# Substitutions in a minibinder against a LysM domain-containing protein

The target was the LysM domain-containing protein from Drepanopeziza brunnea f. sp. 'multigermtubi'.

Target sequence: MRFNNNLFLLASFLGAATAFRRTCRPATAKDGTGFYTMTKSDQWDTIAADFCVSVEELAGMNPRDFGKPGDVFKVPCKVRKRDCARIANSAYGYYTVANGDNLQAIGNDFCSDVDTIKWLNPDIKSDSVAPGKVVKVFCNWN

Starting binder sequence: QKIIFSEKDKELIKEFLDFAEYLKKNSKKSSARYKRRLLRRHARILAFSSSSRELRRYLKKLIKKIPFQ

Predicted structure:
Amino acid sequence: MRFNNNLFLLASFLGAATAFRRTCRPATAKDGTGFYTMTKSDQWDTIAADFCVSVEELAGMNPRDFGKPGDVFKVPCKVRKRDCARIANSAYGYYTVANGDNLQAIGNDFCSDVDTIKWLNPDIKSDSVAPGKVVKVFCNWN
Amino acid sequence: QKIIFSEKDKELIKEFLDFAEYLKKNSKKSSARYKRRLLRRHARILAFSSSSRELRRYLKKLIKKIPFQ
């Protein structure tokens, strides 16, 4: 069960939007894949974006014939707990740096890397970032 | 045959080329394969925001032609 359509709980629990990324159930094989159950509000392309794959890659992992609510999709299943506030009509959004963050971890959660984060945020000169700093990130699933 | 891109798509192409130049100048430790992988991901994300298959196809062709050191 995803908590994306329950923003109230996220706002009351954490200062950052960490709990409303789509979650997955890891596969028994522990091969980096897992399973996601489609909701009524899901779109194929936003599921793919949230799990950091292309629509083509997701389709290659799953037959497209069962893209209905309740269908179970095979997805890349890595923990991505950080979420973003999307900029209207953009593939980008904003994330507020939390205690214990680093650019590699932020980059990984936002389907990117340190090079991309630094390009999006030219004021970032080193690999460290201060908690409370607002950074521009990929956010096309929201 | 000449593809006419919308003004939004032209802006996205400019943004994409800016990222390519950034990687040329600032990604000292990275292989050309790594840089092309980042550009392919970025092209996918930009084409998603515009819903343009033509933009995606065009950016993929550009990636193959960009010289990295």

All structures and changes in binding described here were predicted by computation, and none was measured.

## Lys8 to Leu, Phe48 to Arg

The first mutant, with leucine in place of the binder's Lys8 and arginine in place of Phe48, ranked far lower than the starting design. Phe48 had rested against target Asp45, Thr46 and Asn140, while Lys8 only grazed target Asn89. The mutant could not be placed reliably on the target, so its contacts offered no explanation. The starting design remained the baseline.

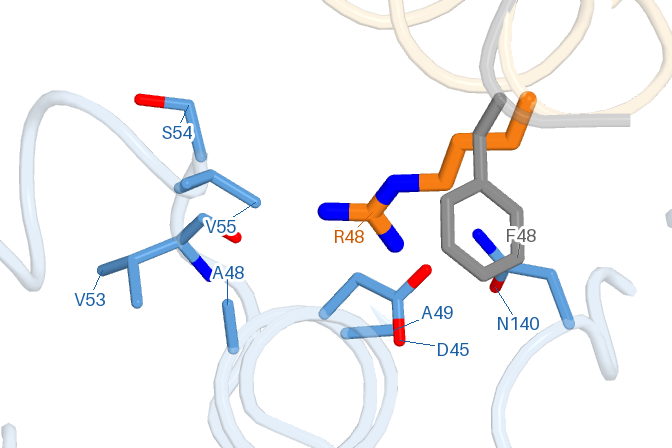
Arginine (orange) in place of Phe48 (gray), with the mutant laid onto the earlier pose near target Asp45, Ala49 and Asn140 (blue). Only one of the repeated predictions is pictured each time, with dashes for its possible hydrogen bonds; the text goes by what most predictions agree on, which may be fewer bonds.

## Leu23 to Asn, Ile45 to Thr

Asparagine in place of Leu23 and threonine in place of Ile45 made a much poorer predicted binder. Leu23 had touched target Asp115, and Ile45 target Phe138. Loss of hydrophobic packing on both binder helices may have mattered, but no dependable pose emerged to support that reading.

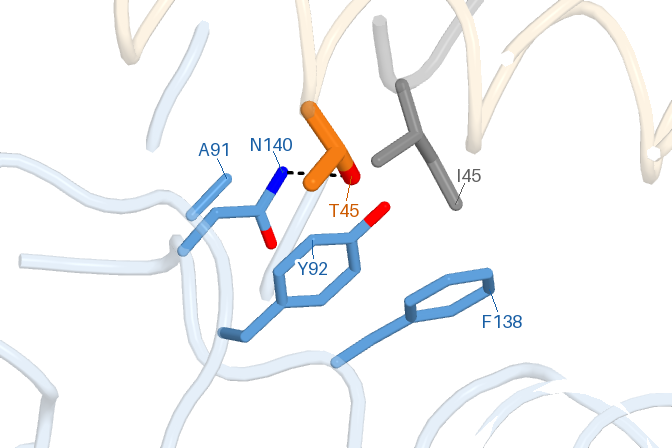
Threonine in place of Ile45, with target Ala91, Tyr92, Phe138 and Asn140.

## Phe19 to Tyr, Tyr22 to Phe

With tyrosine in place of Phe19 and phenylalanine in place of Tyr22, predicted binding was stronger. On the binder's first helix, Tyr19 kept the packing against target Thr116 and Trp119, reached target Phe138 and added a hydrogen bond to Thr116. Phe22 stayed on Trp119 but exchanged target Lys118 for Asp115.

Elsewhere, binder Arg37 gained a salt bridge with target Glu57, and binder Tyr34 switched its hydrogen bond from target Asp115 to Asp113. Tyrosine plausibly suited position 19 by adding a polar anchor without sacrificing the ring, although neither substitution was tested alone. Both entered the baseline.

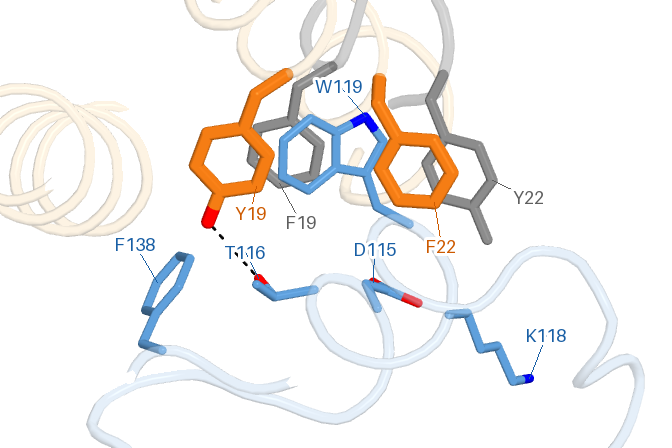
Tyrosine in place of Phe19 and phenylalanine in place of Tyr22, with target Asp115, Thr116, Trp119 and Phe138.

## Glu15 to Thr, Tyr19 to Phe

Threonine in place of Glu15 and phenylalanine in place of Tyr19 were together predicted to be strongly deleterious. Glu15 had hydrogen-bonded to target Tyr92, and Tyr19 to target Thr116. The new pose was uncertain, but a shorter side chain at 15 and a ring without its hydroxyl at 19 would probably forfeit those bonds.

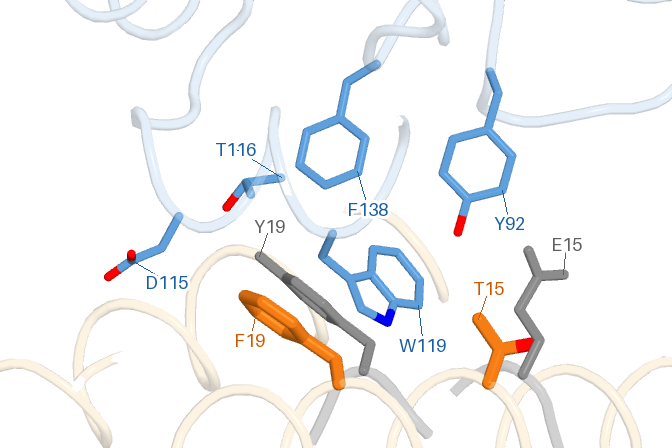
Phenylalanine in place of Tyr19 and threonine in place of Glu15, with target Tyr92, Thr116 and Trp119.

## Ile45 to Asn, Arg56 to Glu

The mutant with asparagine in place of Ile45 and glutamate in place of Arg56 ranked higher. Ile45, on the second helix, had packed among target Ala91, Tyr92, Phe138 and Asn140. Asn45 kept the Ala91 contact and hydrogen-bonded to target Asn140 and the backbone of Trp141. Its amide can both donate and accept hydrogen bonds, which isoleucine's side chain cannot.

The pose shifted, bringing binder Arg41 onto target Ala49 and breaking the bond from binder Asp18 to target Trp119. Position 56 had no lasting contact before or after, so Asn45 was the likelier contributor, though an effect of charge remained possible. Both substitutions were carried forward.

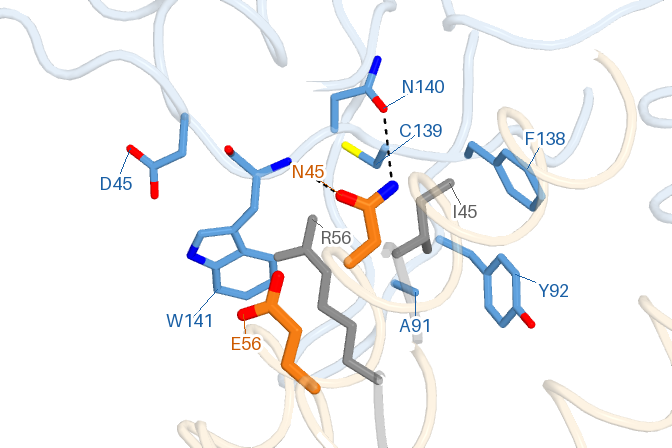
Asparagine in place of Ile45 and glutamate in place of Arg56, with target Ala91, Asn140 and Trp141.

## Asn45 to Tyr, Leu46 to Lys

Tyrosine in place of Asn45 and lysine in place of Leu46 gave a mutant far inferior by the score. The binder adopted a different pose, in which Tyr45 touched target Ala91 without asparagine's hydrogen bonds, and position 46 left Ala91 for target Asp45. The bulky ring may not have fitted where the amide had.

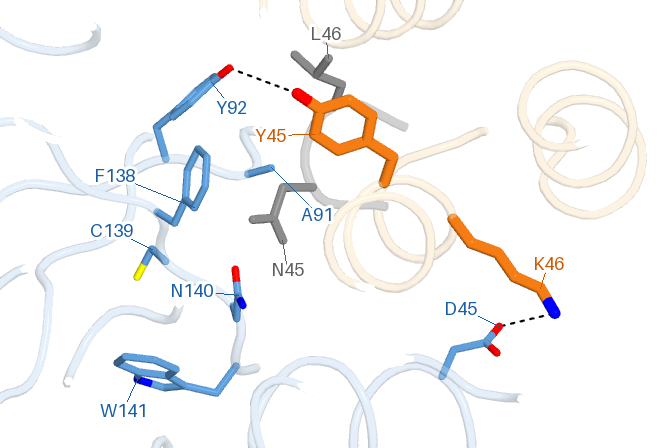
Tyrosine in place of Asn45 and lysine in place of Leu46, with target Asp45, Ala91, Asn140 and Trp141.

## Glu15 to Trp, Arg41 to Trp

With tryptophan in place of both Glu15 and Arg41, predicted binding was much weaker. Glu15 had bonded to target Tyr92, while Arg41 had bonded to the backbone of target Ala49 and lain against target Cys52, Cys111 and Asn140. No trustworthy pose resulted. Large, rigid rings were probably poor substitutes for these flexible polar side chains.

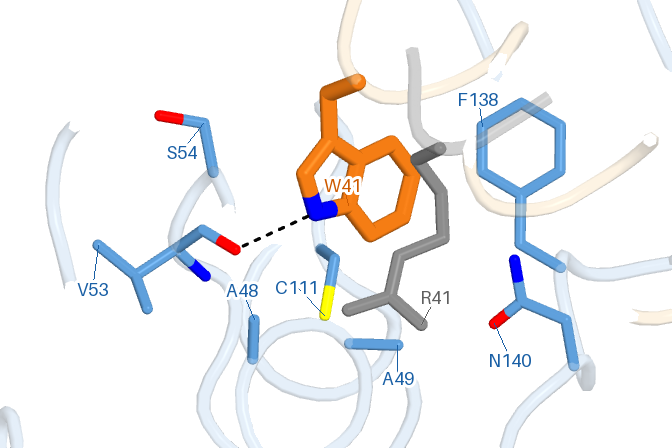
Tryptophan in place of Arg41, with target Ala49, Cys111 and Asn140.

## Tyr19 to Ile, Arg40 to Leu

Isoleucine in place of Tyr19, paired with leucine in place of Arg40, ranked far below the baseline. Arg40 had only brushed target Ser54, whereas Tyr19 had engaged target Thr116, Trp119 and Phe138. Losing the ring and its hydroxyl seemed the likelier cause, although the mutant's position on the target was unresolved.

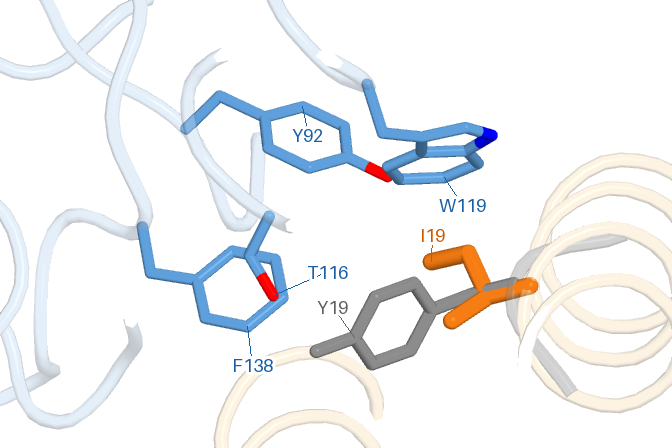
Isoleucine in place of Tyr19, with the mutant laid onto the earlier pose near target Thr116, Trp119 and Phe138.

## Asn26 to Ser, Asn45 to Arg

Serine in place of Asn26 and arginine in place of Asn45 produced a far poorer predicted binder. Position 26 stayed in marginal contact with target Asp115. Arg45 lay against target Ala91, Phe138 and Asn140 but made none of asparagine's hydrogen bonds, and binder Arg41 lost target Ala49 and Cys111. Polarity alone was apparently insufficient at position 45 without a suitable length and shape.

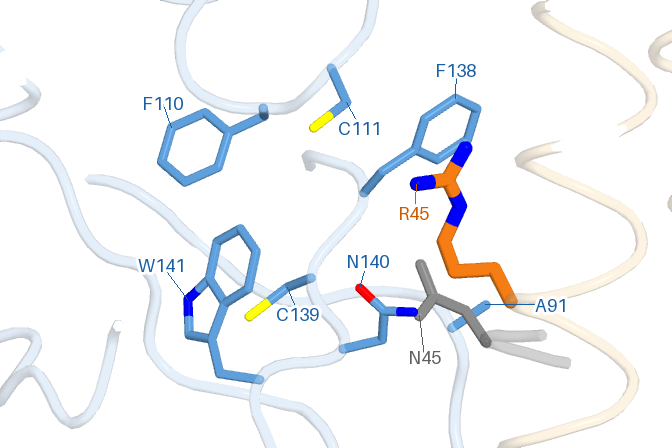
Arginine in place of Asn45, with target Ala91, Phe138, Asn140 and Trp141.

## Lys8 to Leu, Ser49 to Ala

Leucine in place of Lys8 and alanine in place of Ser49 were jointly predicted to be neutral. Position 8 traded a hydrogen bond to the backbone of target Asn89 for packing on that residue. Ala49 kept serine's contact with target Ser90 and also reached Asn89. These small exchanges may have balanced out, and neither substitution was kept.

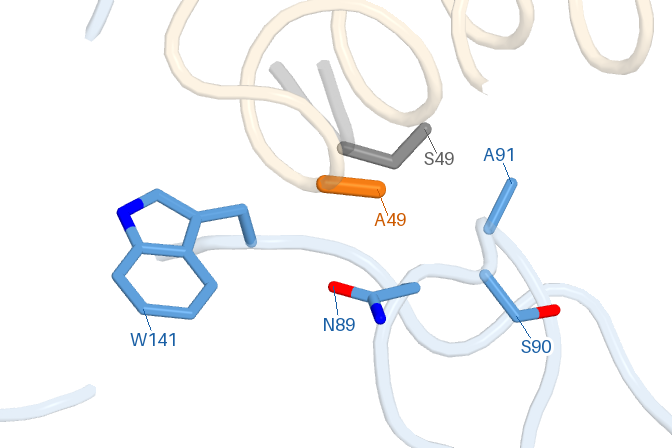
Alanine in place of Ser49, with target Asn89, Ser90 and Ala91.

## Phe22 to Leu, Arg44 to Asn

With leucine in place of Phe22 and asparagine in place of Arg44, the mutant ranked lower. In a shifted pose, Leu22 retained target Trp119 but lost Asp115. Arg44 had formed a salt bridge with target Asp45 and touched Ala49, whereas Asn44 met target Ser54 and Val55, bonding to the latter's backbone. The new contacts apparently did not compensate for the lost charge pair and packing.

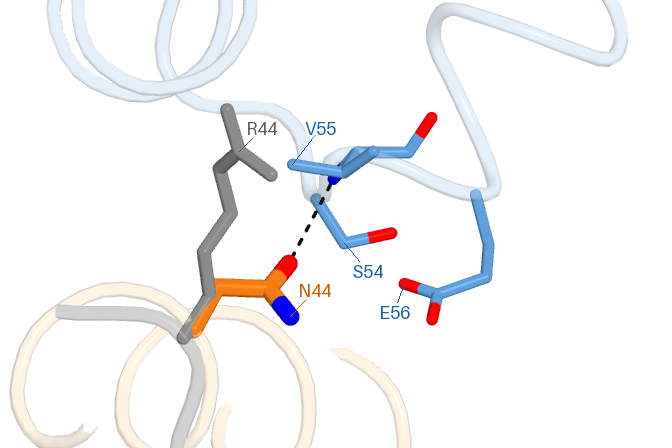
Asparagine in place of Arg44, with the old binder laid onto the new pose near target Ser54, Val55 and Glu56.

## Lys29 to Thr, Asn45 to Val

Threonine in place of Lys29 and valine in place of Asn45 greatly weakened predicted binding. Loop position 29 had no persistent target contact in either form. Val45 packed among target Ala91, Tyr92, Phe138 and Asn140, as isoleucine once had, and the pose shifted, taking binder Arg41 off target Ala49. This suggested that nonpolar packing could not replace the amide's hydrogen bonds.

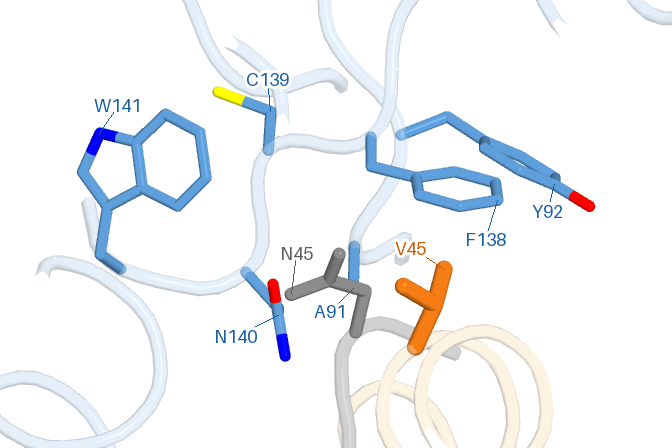
Valine in place of Asn45, with target Ala91, Tyr92, Phe138 and Asn140.

## Phe22 to Tyr, Ser49 to Ala

Tyrosine in place of Phe22 and alanine in place of Ser49 left the ranking about level. Tyr22 held target Trp119 but not Asp115, and position 49 moved from target Ser90 to Ala91. As the pose shifted, binder Arg41 gained a salt bridge with target Asp113, perhaps offsetting the one lost between binder Arg37 and target Glu57. The baseline stayed unchanged.

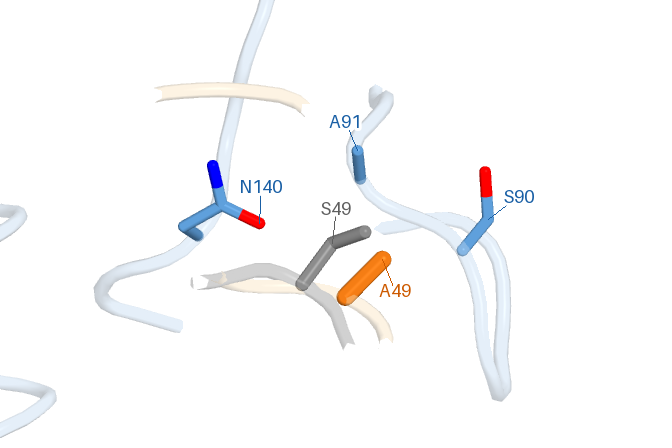
Alanine in place of Ser49, with the old binder laid onto the new pose near target Ser90, Ala91 and Asn140.

## Arg40 to Ala, Phe48 to Arg

The mutant carrying alanine in place of Arg40 and arginine in place of Phe48 was superior by the score and became the baseline. Ala40 gave up only a glancing contact with target Ser54, Arg48 lay on target Trp141 as phenylalanine had, and binder Asn45 gained packing against target Asn140.

Arginine can interact favorably with an aromatic ring, but these modest contact changes did not clearly explain the gain. Arg48 had also been in the low-ranking first mutant, so its value probably depended on the surrounding sequence.

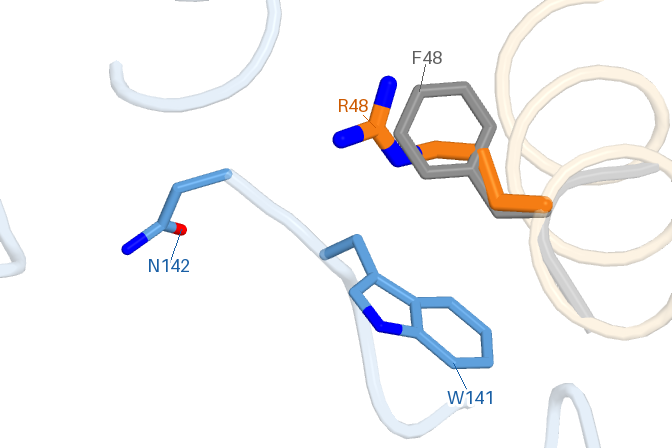
Arginine in place of Phe48, with target Trp141 and Asn142.

## Phe22 to Arg, Asn45 to Phe

Arginine in place of Phe22, together with phenylalanine in place of Asn45, was predicted to be highly deleterious. The pair removed the ring that met target Asp115 and Trp119 and the amide that bonded to target Asn140 and Trp141. Either loss could have mattered, and the modelled complex was too uncertain to interpret.

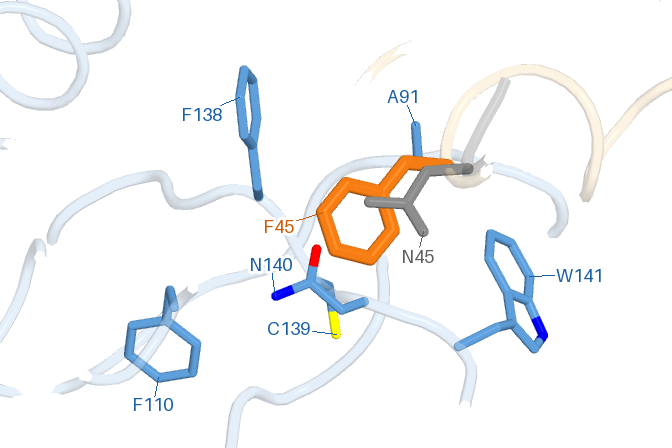
Phenylalanine in place of Asn45, with the mutant laid onto the earlier pose near target Ala91, Asn140 and Trp141.

## Glu15 to Asp, Arg37 to Tyr

Aspartate in place of Glu15 and tyrosine in place of Arg37 yielded a much poorer predicted binder. Asp15 still bonded to target Tyr92. Tyr37 preserved the bond to the backbone of target Cys52 but lost the packing on target Val53 and the salt bridge with Glu57. The salt bridge to target Asp45 passed from binder Arg44 to Arg48, and binder Tyr34 released target Asp113. Removing the charge at 37 was a plausible cause, though it was not isolated.

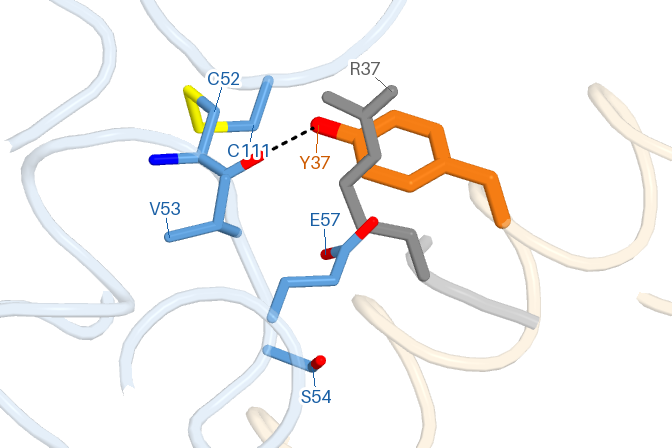
Tyrosine in place of Arg37, with target Cys52, Val53 and Glu57.

## Phe22 to Leu, Ser49 to Asp

With leucine in place of Phe22 and aspartate in place of Ser49, predicted binding was far weaker. Phe22 had covered target Asp115 and Trp119, and Ser49 had sat against target Ser90. Reduced packing or an unpartnered negative charge might have been responsible, but there was no reliable pose in which to check.

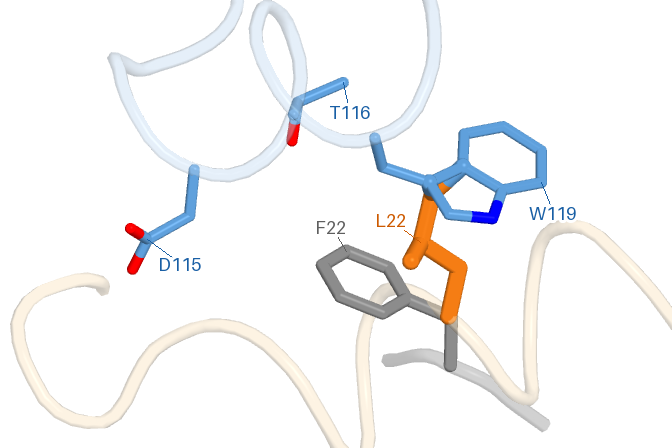
Leucine in place of Phe22, with target Asp115, Thr116 and Trp119.

## Phe22 to Tyr, Ser49 to Ala, alongside Ala40 and Arg48

Tyrosine in place of Phe22 and alanine in place of Ser49, applied to the updated baseline, ranked far lower. As before, the pose shifted, Tyr22 lost target Asp115 and Ala49 moved to target Ala91. Binder Tyr19, Tyr34 and Arg37 again lost interactions with target Phe138, Asp113 and Glu57, respectively. Those losses could not explain why a previously neutral pair was now costly, but the result showed that neutrality need not transfer between baselines.

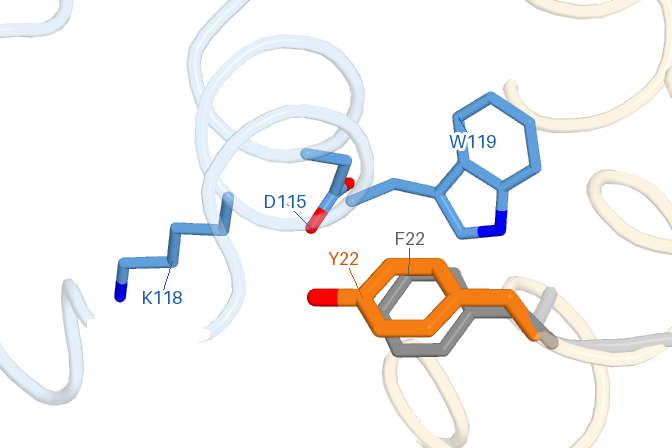
Tyrosine in place of Phe22, with the old binder laid onto the new pose near target Asp115, Lys118 and Trp119.

## Glu15 to Met, Asn26 to Asp

Methionine in place of Glu15 and aspartate in place of Asn26 made the mutant far inferior by the score. Met15 touched target Tyr92 without a hydrogen bond, and Asp26 brought a negative charge close to target Asp115. Binder Lys28 gained a salt bridge with that same Asp115, while binder Arg44 lost its bridge with target Asp45. Charge repulsion and the missing polar contacts may both have contributed.

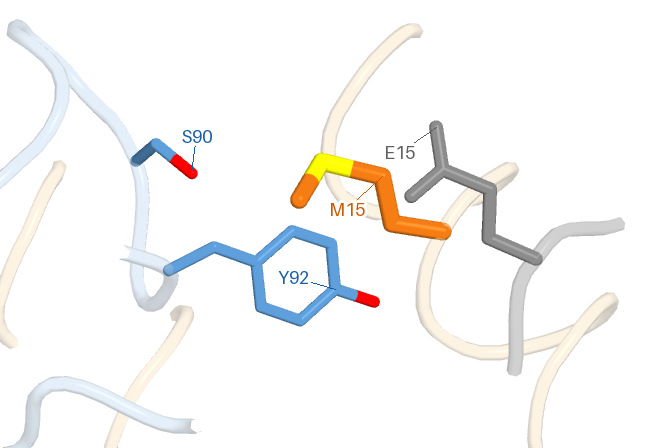
Methionine in place of Glu15, with target Ser90 and Tyr92.

## The final design and what the predictions favored

The best design was the baseline containing Tyr19, Phe22, Ala40, Asn45, Arg48 and Glu56. It ranked far higher than the starting binder, and its interface was predicted with confidence.

Final binder sequence: QKIIFSEKDKELIKEFLDYAEFLKKNSKKSSARYKRRLLARHARNLARSSSSRELERYLKKLIKKIPFQ

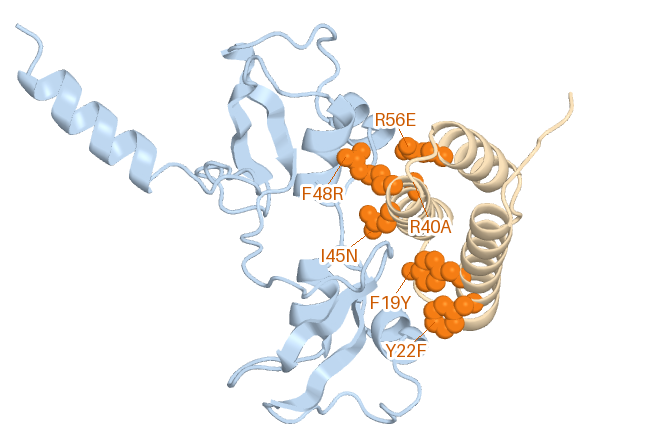
The whole final complex, with the target pale blue, the binder pale orange and the side chains that differ from the start as orange spheres.

On the binder's first helix, the predictions favored aromatic packing supported by hydrogen bonds. That meant tyrosine at 19 against target Thr116, Trp119 and Phe138, phenylalanine at 22 against target Asp115 and Trp119, and glutamate at 15 bonding to target Tyr92.

On the second helix, they favored a compact amide at 45, bonding to target Asn140 and the backbone of Trp141. Nearby arginines suited the target's acidic side chains and exposed backbone: binder Arg33 and Arg37 paired with target Glu57, Arg44 with target Asp45, and Arg41 with the backbone of target Ala49. Binder Tyr34 bonded to target Asp113, Arg48 rested on target Trp141, and the small Ser49 fitted against target Ser90.

Because the substitutions came in pairs, these individual preferences were inferences. The predictions argued most consistently against replacing binder Asn45 with a nonpolar or larger side chain. They also disfavored mutants that removed the rings at 19 or 22, replaced Glu15 or the arginines at 37, 41 or 44, or put aspartate at 26 or 49, next to target Asp115 and Ser90.